Designing an antibody Fv against Massilia TonB

The starting design is an antibody Fv with paired heavy-chain and light-chain variable domains, and the modelling finds no reliable way to seat it on its target, protein TonB from Massilia. All structures and outcomes here are computed, so each verdict describes a predicted interface that no experiment has checked.

Target sequence: MPDSVTTEPVVNFKSCRKPEYPPQALAAKVEGTVTLAFLVRADGTVREVVVRKTSGNASLDETARAALAKCRFQPGTVNGAPKEQWTELKYAWVPE

Starting design: VH: EVQLVESGGGLVQPGGSLRLSCAASGFTLRFYHMSWVRQAPGKGLEWVSVIYKDGRIHYADSVKGRFTISRHNSKNTLYLQMNSLRAEDTAVYYCARAGQGFKVWGQGTTVTVSS VL: DIVMTQSPSFLSASVGDRVTITCRASQGVDESSLAWYQQKPGKAPKLLIYAAIFLGSGVPSRFSGSGSGTEFTLTISSLQPEDFATYYCQQNDESSPFTFGQGTKLEIK

In silico complex, binder last:
Amino acid sequence: MPDSVTTEPVVNFKSCRKPEYPPQALAAKVEGTVTLAFLVRADGTVREVVVRKTSGNASLDETARAALAKCRFQPGTVNGAPKEQWTELKYAWVPE
Amino acid sequence: EVQLVESGGGLVQPGGSLRLSCAASGFTLRFYHMSWVRQAPGKGLEWVSVIYKDGRIHYADSVKGRFTISRHNSKNTLYLQMNSLRAEDTAVYYCARAGQGFKVWGQGTTVTVSS
Amino acid sequence: DIVMTQSPSFLSASVGDRVTITCRASQGVDESSLAWYQQKPGKAPKLLIYAAIFLGSGVPSRFSGSGSGTEFTLTISSLQPEDFATYYCQQNDESSPFTFGQGTKLEIK
């Protein structure tokens, strides 16, 4: 077969809700990186977000997942046509 | 494997011209924004030009009117035509896949403008 | 043009230290247009952070980004020997020429 040309979904950062550090985790200075997988519809909305790799803290994971689930994306494409695709974002929690 | 490879650098006299090429493999160039970035010896990074996937083009003021970015989609290659070269254009020239972050970079090609 | 000014220009620190590099913009920069790069001698830059807060592919979790408006930071939570490099911030808003900070050279004691 000739190549399928794919492009990845691209996050529209302005559409995202910024995750707020959970107060208990912030007080305890808990940190870590969560990897979230987003199922991005052809219209750029998010169908599903799953924690693919935990930060090591369930509260940090869920807070990031819930906030970033509001993000919209420029959808991924297959041969120029928008298609539903998975993409990953890694979010690092570091206390300021 | 996603890759960018620059070529066409060399030694050129002031006022001369060079054409840089950037061959892309592992992805189709026309679906991405593409950019040139340069770095003079011992100096920081300087953005040169971008061509967006929709065809819009922008240049840094320092090269506007002298450099032309272009692409050849069937060859999957980005170009930078550099005219009226000056000593201050001496640098390593990188091509990069642009976007919110420049995720893919070539290893660079060296341009030296000297008498 | 938006001028991006990094501080410090040079930094010396020990393994295990928390390191913060600041990038200050001459006018407001949208977080979606802010990136950080690491460059080792003789190598092309490597994307560390994009859209101010998201990690690039393969980037260790000790790196993080934050900030808004005119002030952005790159933090290395526990410095490692391989983090010796020069770090650049970049704004890449389509409405203006893209600009890089002047760089911060990080030396490990």

Residues are numbered sequentially along each chain, not by an antibody convention. Each trial is compared with the parent sequence, meaning the best design up to that point.

Trial 1 changes I to V at light-chain position 53, in CDR-L2, and is predicted to be helpful. The Fv now takes a defined position, with V53 resting against target F13 and Y91. Valine keeps the branched, hydrophobic character of isoleucine with one carbon fewer, which may let the loop settle closer, though the start offers no dependable contacts for comparison. The change joins the parent sequence.

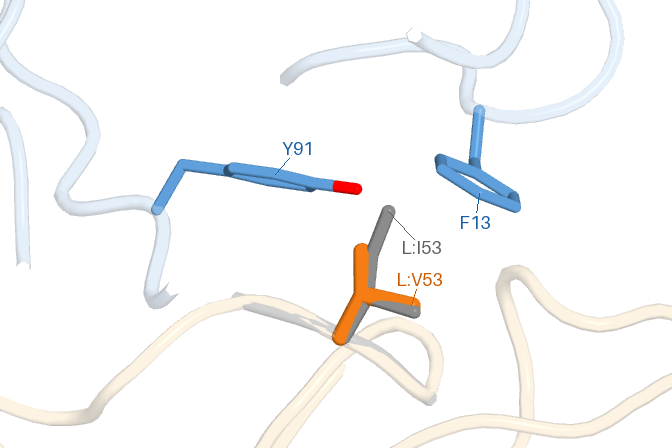
Light-chain I to V at position 53 beside target F13 and Y91, with the old side chain gray, the new one orange and target residues blue. Here and below, any dashes link polar atoms that lie close in one sampled model; some don't hold up in repeat predictions, and the text doesn't count them.

Trial 2, T to R at heavy-chain position 28 in CDR-H1, is predicted to be harmless but brings no gain. Both side chains lie against target V5, whose nonpolar surface offers the new charge no partner. Elsewhere, a salt bridge between light-chain R18 and target E31 disappears. The parent sequence keeps threonine.

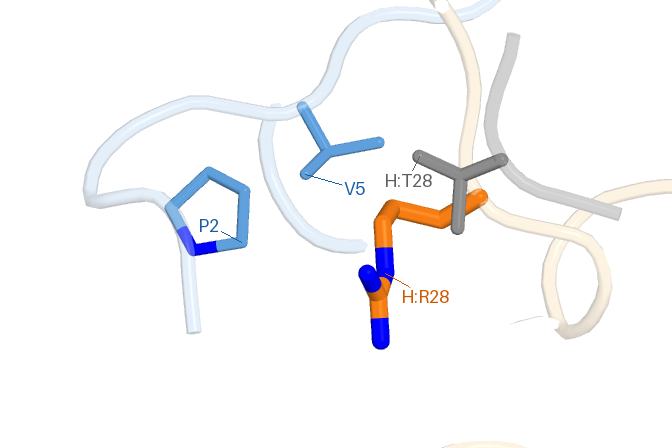
Heavy-chain T to R at position 28, with target P2 and V5.

In trial 3, A to F at light-chain position 51 in CDR-L2 is predicted to be very harmful. The alanine methyl group touches target F13, whereas the phenylalanine variant cannot be placed reliably. There is probably too little room for a ring, and alanine stays.

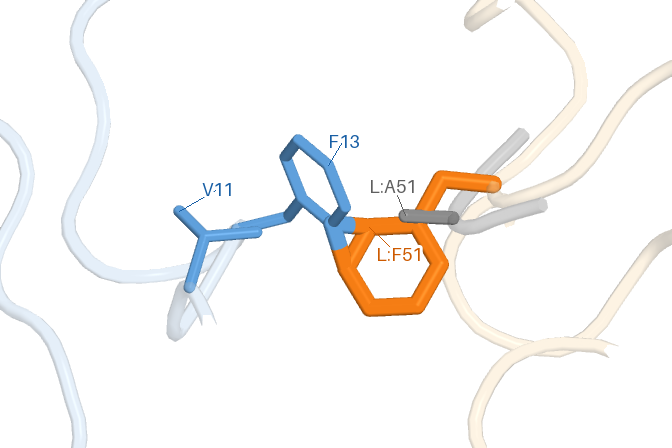
Light-chain A to F at position 51, with target V11 and F13.

Trial 4 changes D to W at light-chain position 30, in CDR-L1, and is predicted to be strongly harmful. Aspartate lies against target K14 and forms a salt bridge with it. With tryptophan, the complex has no clear arrangement, plausibly because a bulky neutral ring cannot replace that charge pairing. The change is dropped.

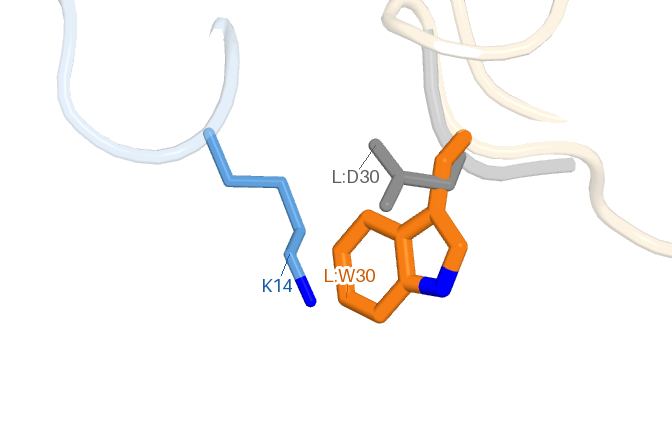
Light-chain D to W at position 30, with target K14.

L to F at light-chain position 55 in CDR-L2, trial 5, is predicted to be very harmful. The leucine backbone hydrogen-bonds to the backbone of K90, in a target strand, and the variant loses its defined placement. Phenylalanine could make the same bond in principle, so the contact alone does not explain the result, although the larger ring may push the backbones out of alignment. Leucine is retained.

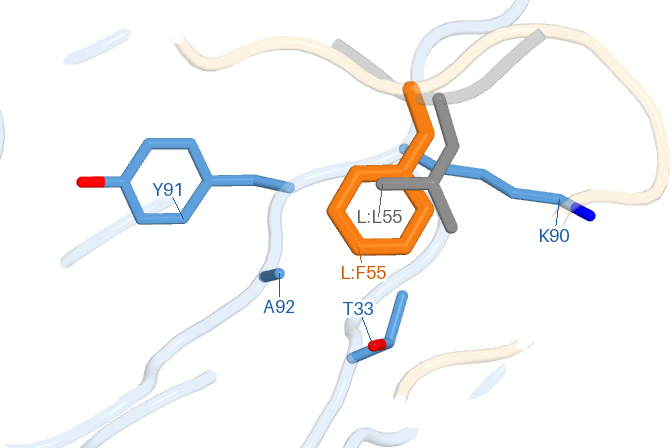
Light-chain L to F at position 55, with target T33, K90, Y91 and A92.

Trial 6 makes the neighboring change F to Q at light-chain position 54, which is predicted to be severely harmful. Phenylalanine covers a hydrophobic patch formed by target F13 and L68, from helices, and L89 and Y91, from a strand. Polar, flexible glutamine is probably a poor cover for this surface, and no convincing complex emerges. Phenylalanine stays.

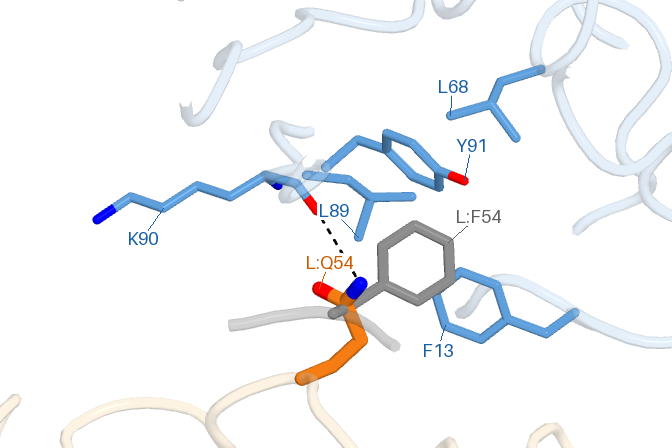
Light-chain F to Q at position 54, with target F13, L68, L89, K90 and Y91.

In trial 7, F to D at heavy-chain position 31 in CDR-H1 is predicted to be very harmful. The ring leans on V5 and T7 in the target's N-terminal loop, and with aspartate the position of the Fv becomes uncertain. A short, charged side chain likely cannot supply the same nonpolar contact. The change is discarded.

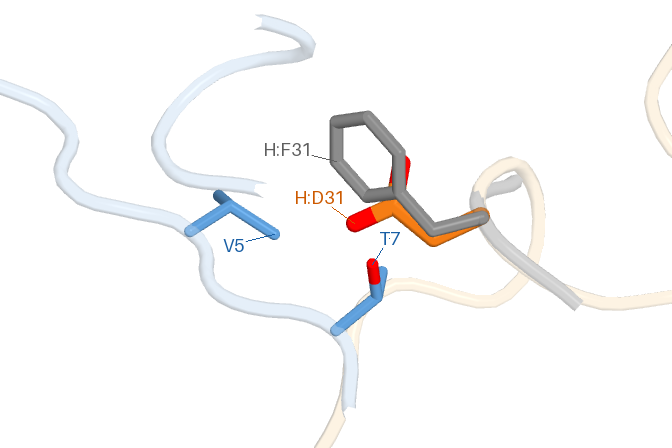
Heavy-chain F to D at position 31, with the variant laid onto the earlier design's pose beside target V5 and T7.

Trial 8, Y to R at heavy-chain position 32 in CDR-H1, is predicted to be harmful. Tyrosine only grazes target T6 and T7, yet the arginine variant has no reliable placement. Such light contact does not account for the loss, and the parent sequence stands.

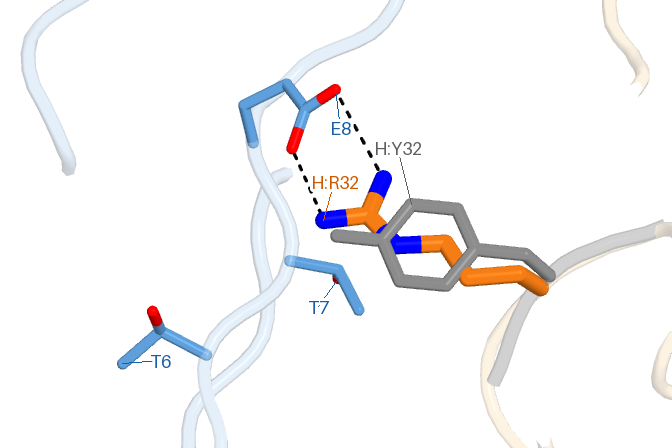
Heavy-chain Y to R at position 32, with target T6, T7 and E8.

Trial 9 changes S to Y at light-chain position 32, in CDR-L1, and is predicted to be very helpful. Serine touches target F13, while tyrosine reaches both F13 and K14, its ring offering a broad surface for an aromatic neighbor and the hydrocarbon stem of a lysine. The surrounding interface also shifts. Heavy-chain K53 gains a hydrogen bond to target Q74, and heavy-chain Q100 and light-chain Y50 come against target F13. Light-chain E31 and V53 lose contact with F13, and light-chain D30 stops packing against K14 but keeps its salt bridge. The gain may reflect both the ring and this rearrangement. Tyrosine is carried forward.

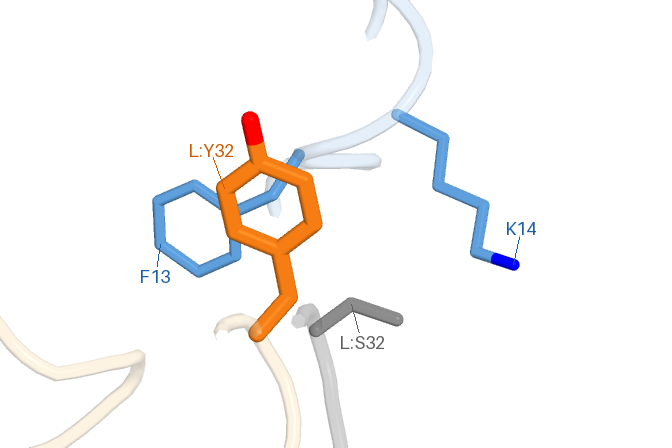
Light-chain S to Y at position 32, with target F13 and K14.

Trial 10 repeats L to F at light-chain position 55 on the new parent sequence, where it is predicted to be very harmful. Leucine now fits against target T33 and K90 as well as making its backbone bond, and phenylalanine again leaves the complex unresolved. The same result in both backgrounds suggests a local limit on size or shape, so leucine remains.

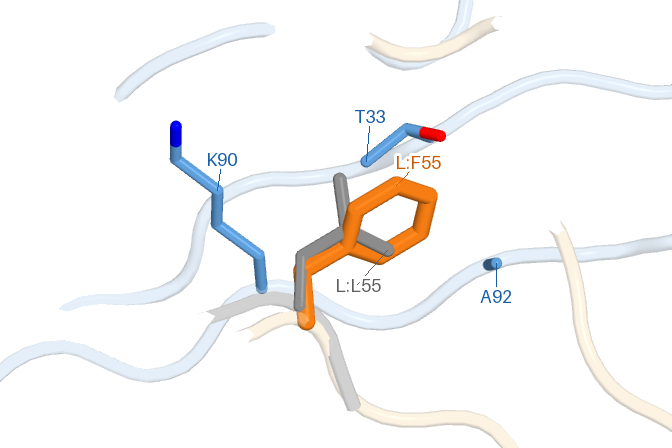
Light-chain L to F at position 55, with target T33, K90 and A92.

In trial 11, Y to L at heavy-chain position 32 is predicted to be strongly harmful. Tyrosine brushes target T6, T7 and E8, while leucine makes no lasting contact. The contacts explain little, but since both arginine and leucine do worse, the aromatic ring may support the shape of the antibody's own loops. Tyrosine is kept.

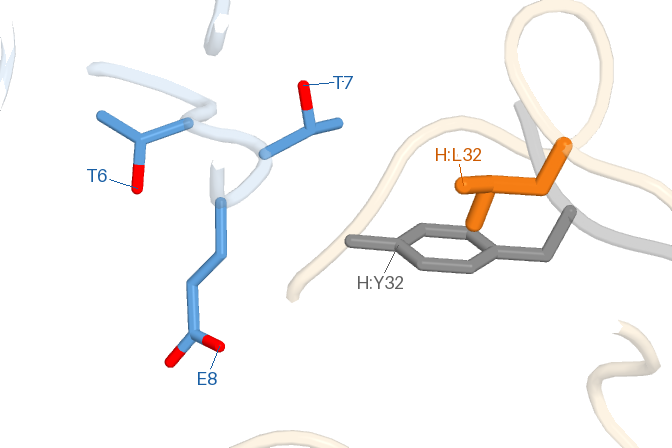
Heavy-chain Y to L at position 32, with target T6, T7 and E8.

Y to L at light-chain position 32, trial 12, is predicted to be very harmful. Without the tyrosine that spans target F13 and K14, the Fv has no settled position. Serine and leucine both fall well short here, which suggests that the site rewards the reach or flat face of tyrosine more than hydrophobicity alone. The parent sequence is unchanged.

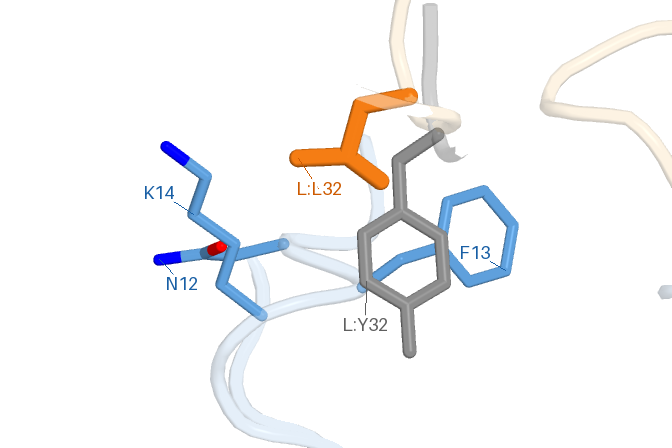
Light-chain Y to L at position 32, with target N12, F13 and K14.

Trial 13 changes G to Q at heavy-chain position 99, in CDR-H3, and is predicted to be helpful. Glycine has no persistent contact with the target, whereas glutamine reaches target V10. Its methylene groups may fill a gap beside the valine, and replacing glycine may also steady the loop. Glutamine enters the parent sequence.

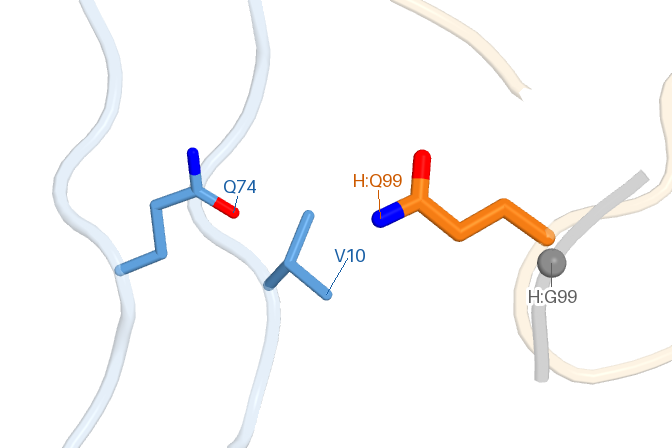
Heavy-chain G to Q at position 99, with target V10 and Q74.

In trial 14, A to M at light-chain position 51 is predicted to be severely harmful. Alanine still sits against target F13, and methionine yields no trustworthy complex. A flexible chain thus fails much as the rigid phenylalanine ring does, pointing to size as the likely problem. Alanine stays.

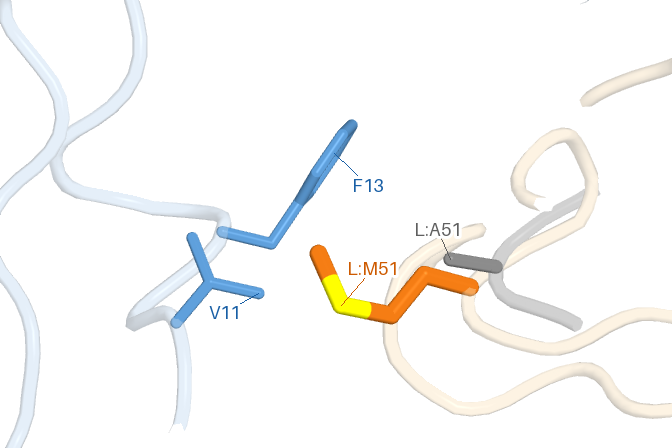
Light-chain A to M at position 51, with target V11 and F13.

Trial 15, D to G at light-chain position 30, is predicted to be very harmful. The salt bridge to target K14 is lost, and glycine makes no consistent contact in its place. Glycine and tryptophan are opposites in size, so the missing negative charge is the simplest shared explanation. Aspartate is retained.

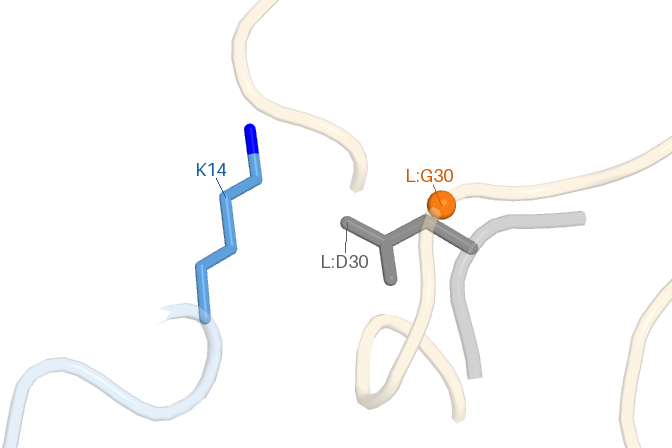
Light-chain D to G at position 30, with target K14.

The best design overall combines I to V at light-chain position 53, S to Y at light-chain position 32 and G to Q at heavy-chain position 99. It is predicted to be far better than the start, with a confidently modelled interface.

Final design: VH: EVQLVESGGGLVQPGGSLRLSCAASGFTLRFYHMSWVRQAPGKGLEWVSVIYKDGRIHYADSVKGRFTISRHNSKNTLYLQMNSLRAEDTAVYYCARAQQGFKVWGQGTTVTVSS VL: DIVMTQSPSFLSASVGDRVTITCRASQGVDEYSLAWYQQKPGKAPKLLIYAAVFLGSGVPSRFSGSGSGTEFTLTISSLQPEDFATYYCQQNDESSPFTFGQGTKLEIK

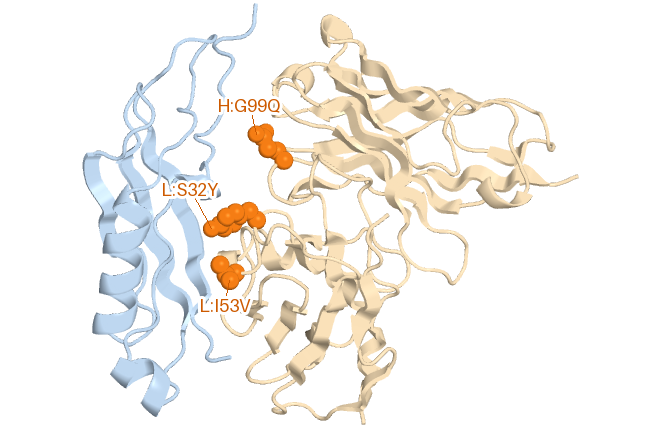
The whole final complex, with the target pale blue, the binder pale orange and side chains that differ from the start as orange spheres.

The predictions favor a binder that surrounds target F13 and pairs with the nearby strand. On the light chain, that means aromatic Y32 over target F13 and K14, F54 on the hydrophobic patch, and small A51 beside F13. Compact aliphatic side chains suit light-chain V53 and L55, whose backbones bond to target A92 and K90 respectively, and acidic light-chain D30 suits target K14. On the heavy chain, the predictions favor aromatic F31 and Y32 along the target's N-terminal loop, with Q99 reaching target V10.

Other modelled contacts come from positions that no trial varies. Light-chain R18 and E31 form salt bridges with target E31 and K18, and light-chain Y50, S64 and S66 meet target F13, V94 and E96, respectively. Heavy-chain K53 hydrogen-bonds to target Q74, and heavy-chain Q100 to the backbone of target V11. Within this arrangement, the predictions argue against bulk at light-chain position 51, phenylalanine at light-chain position 55, loss of the charge at light-chain position 30, and nonaromatic replacements at light-chain positions 32 and 54 or heavy-chain positions 31 and 32.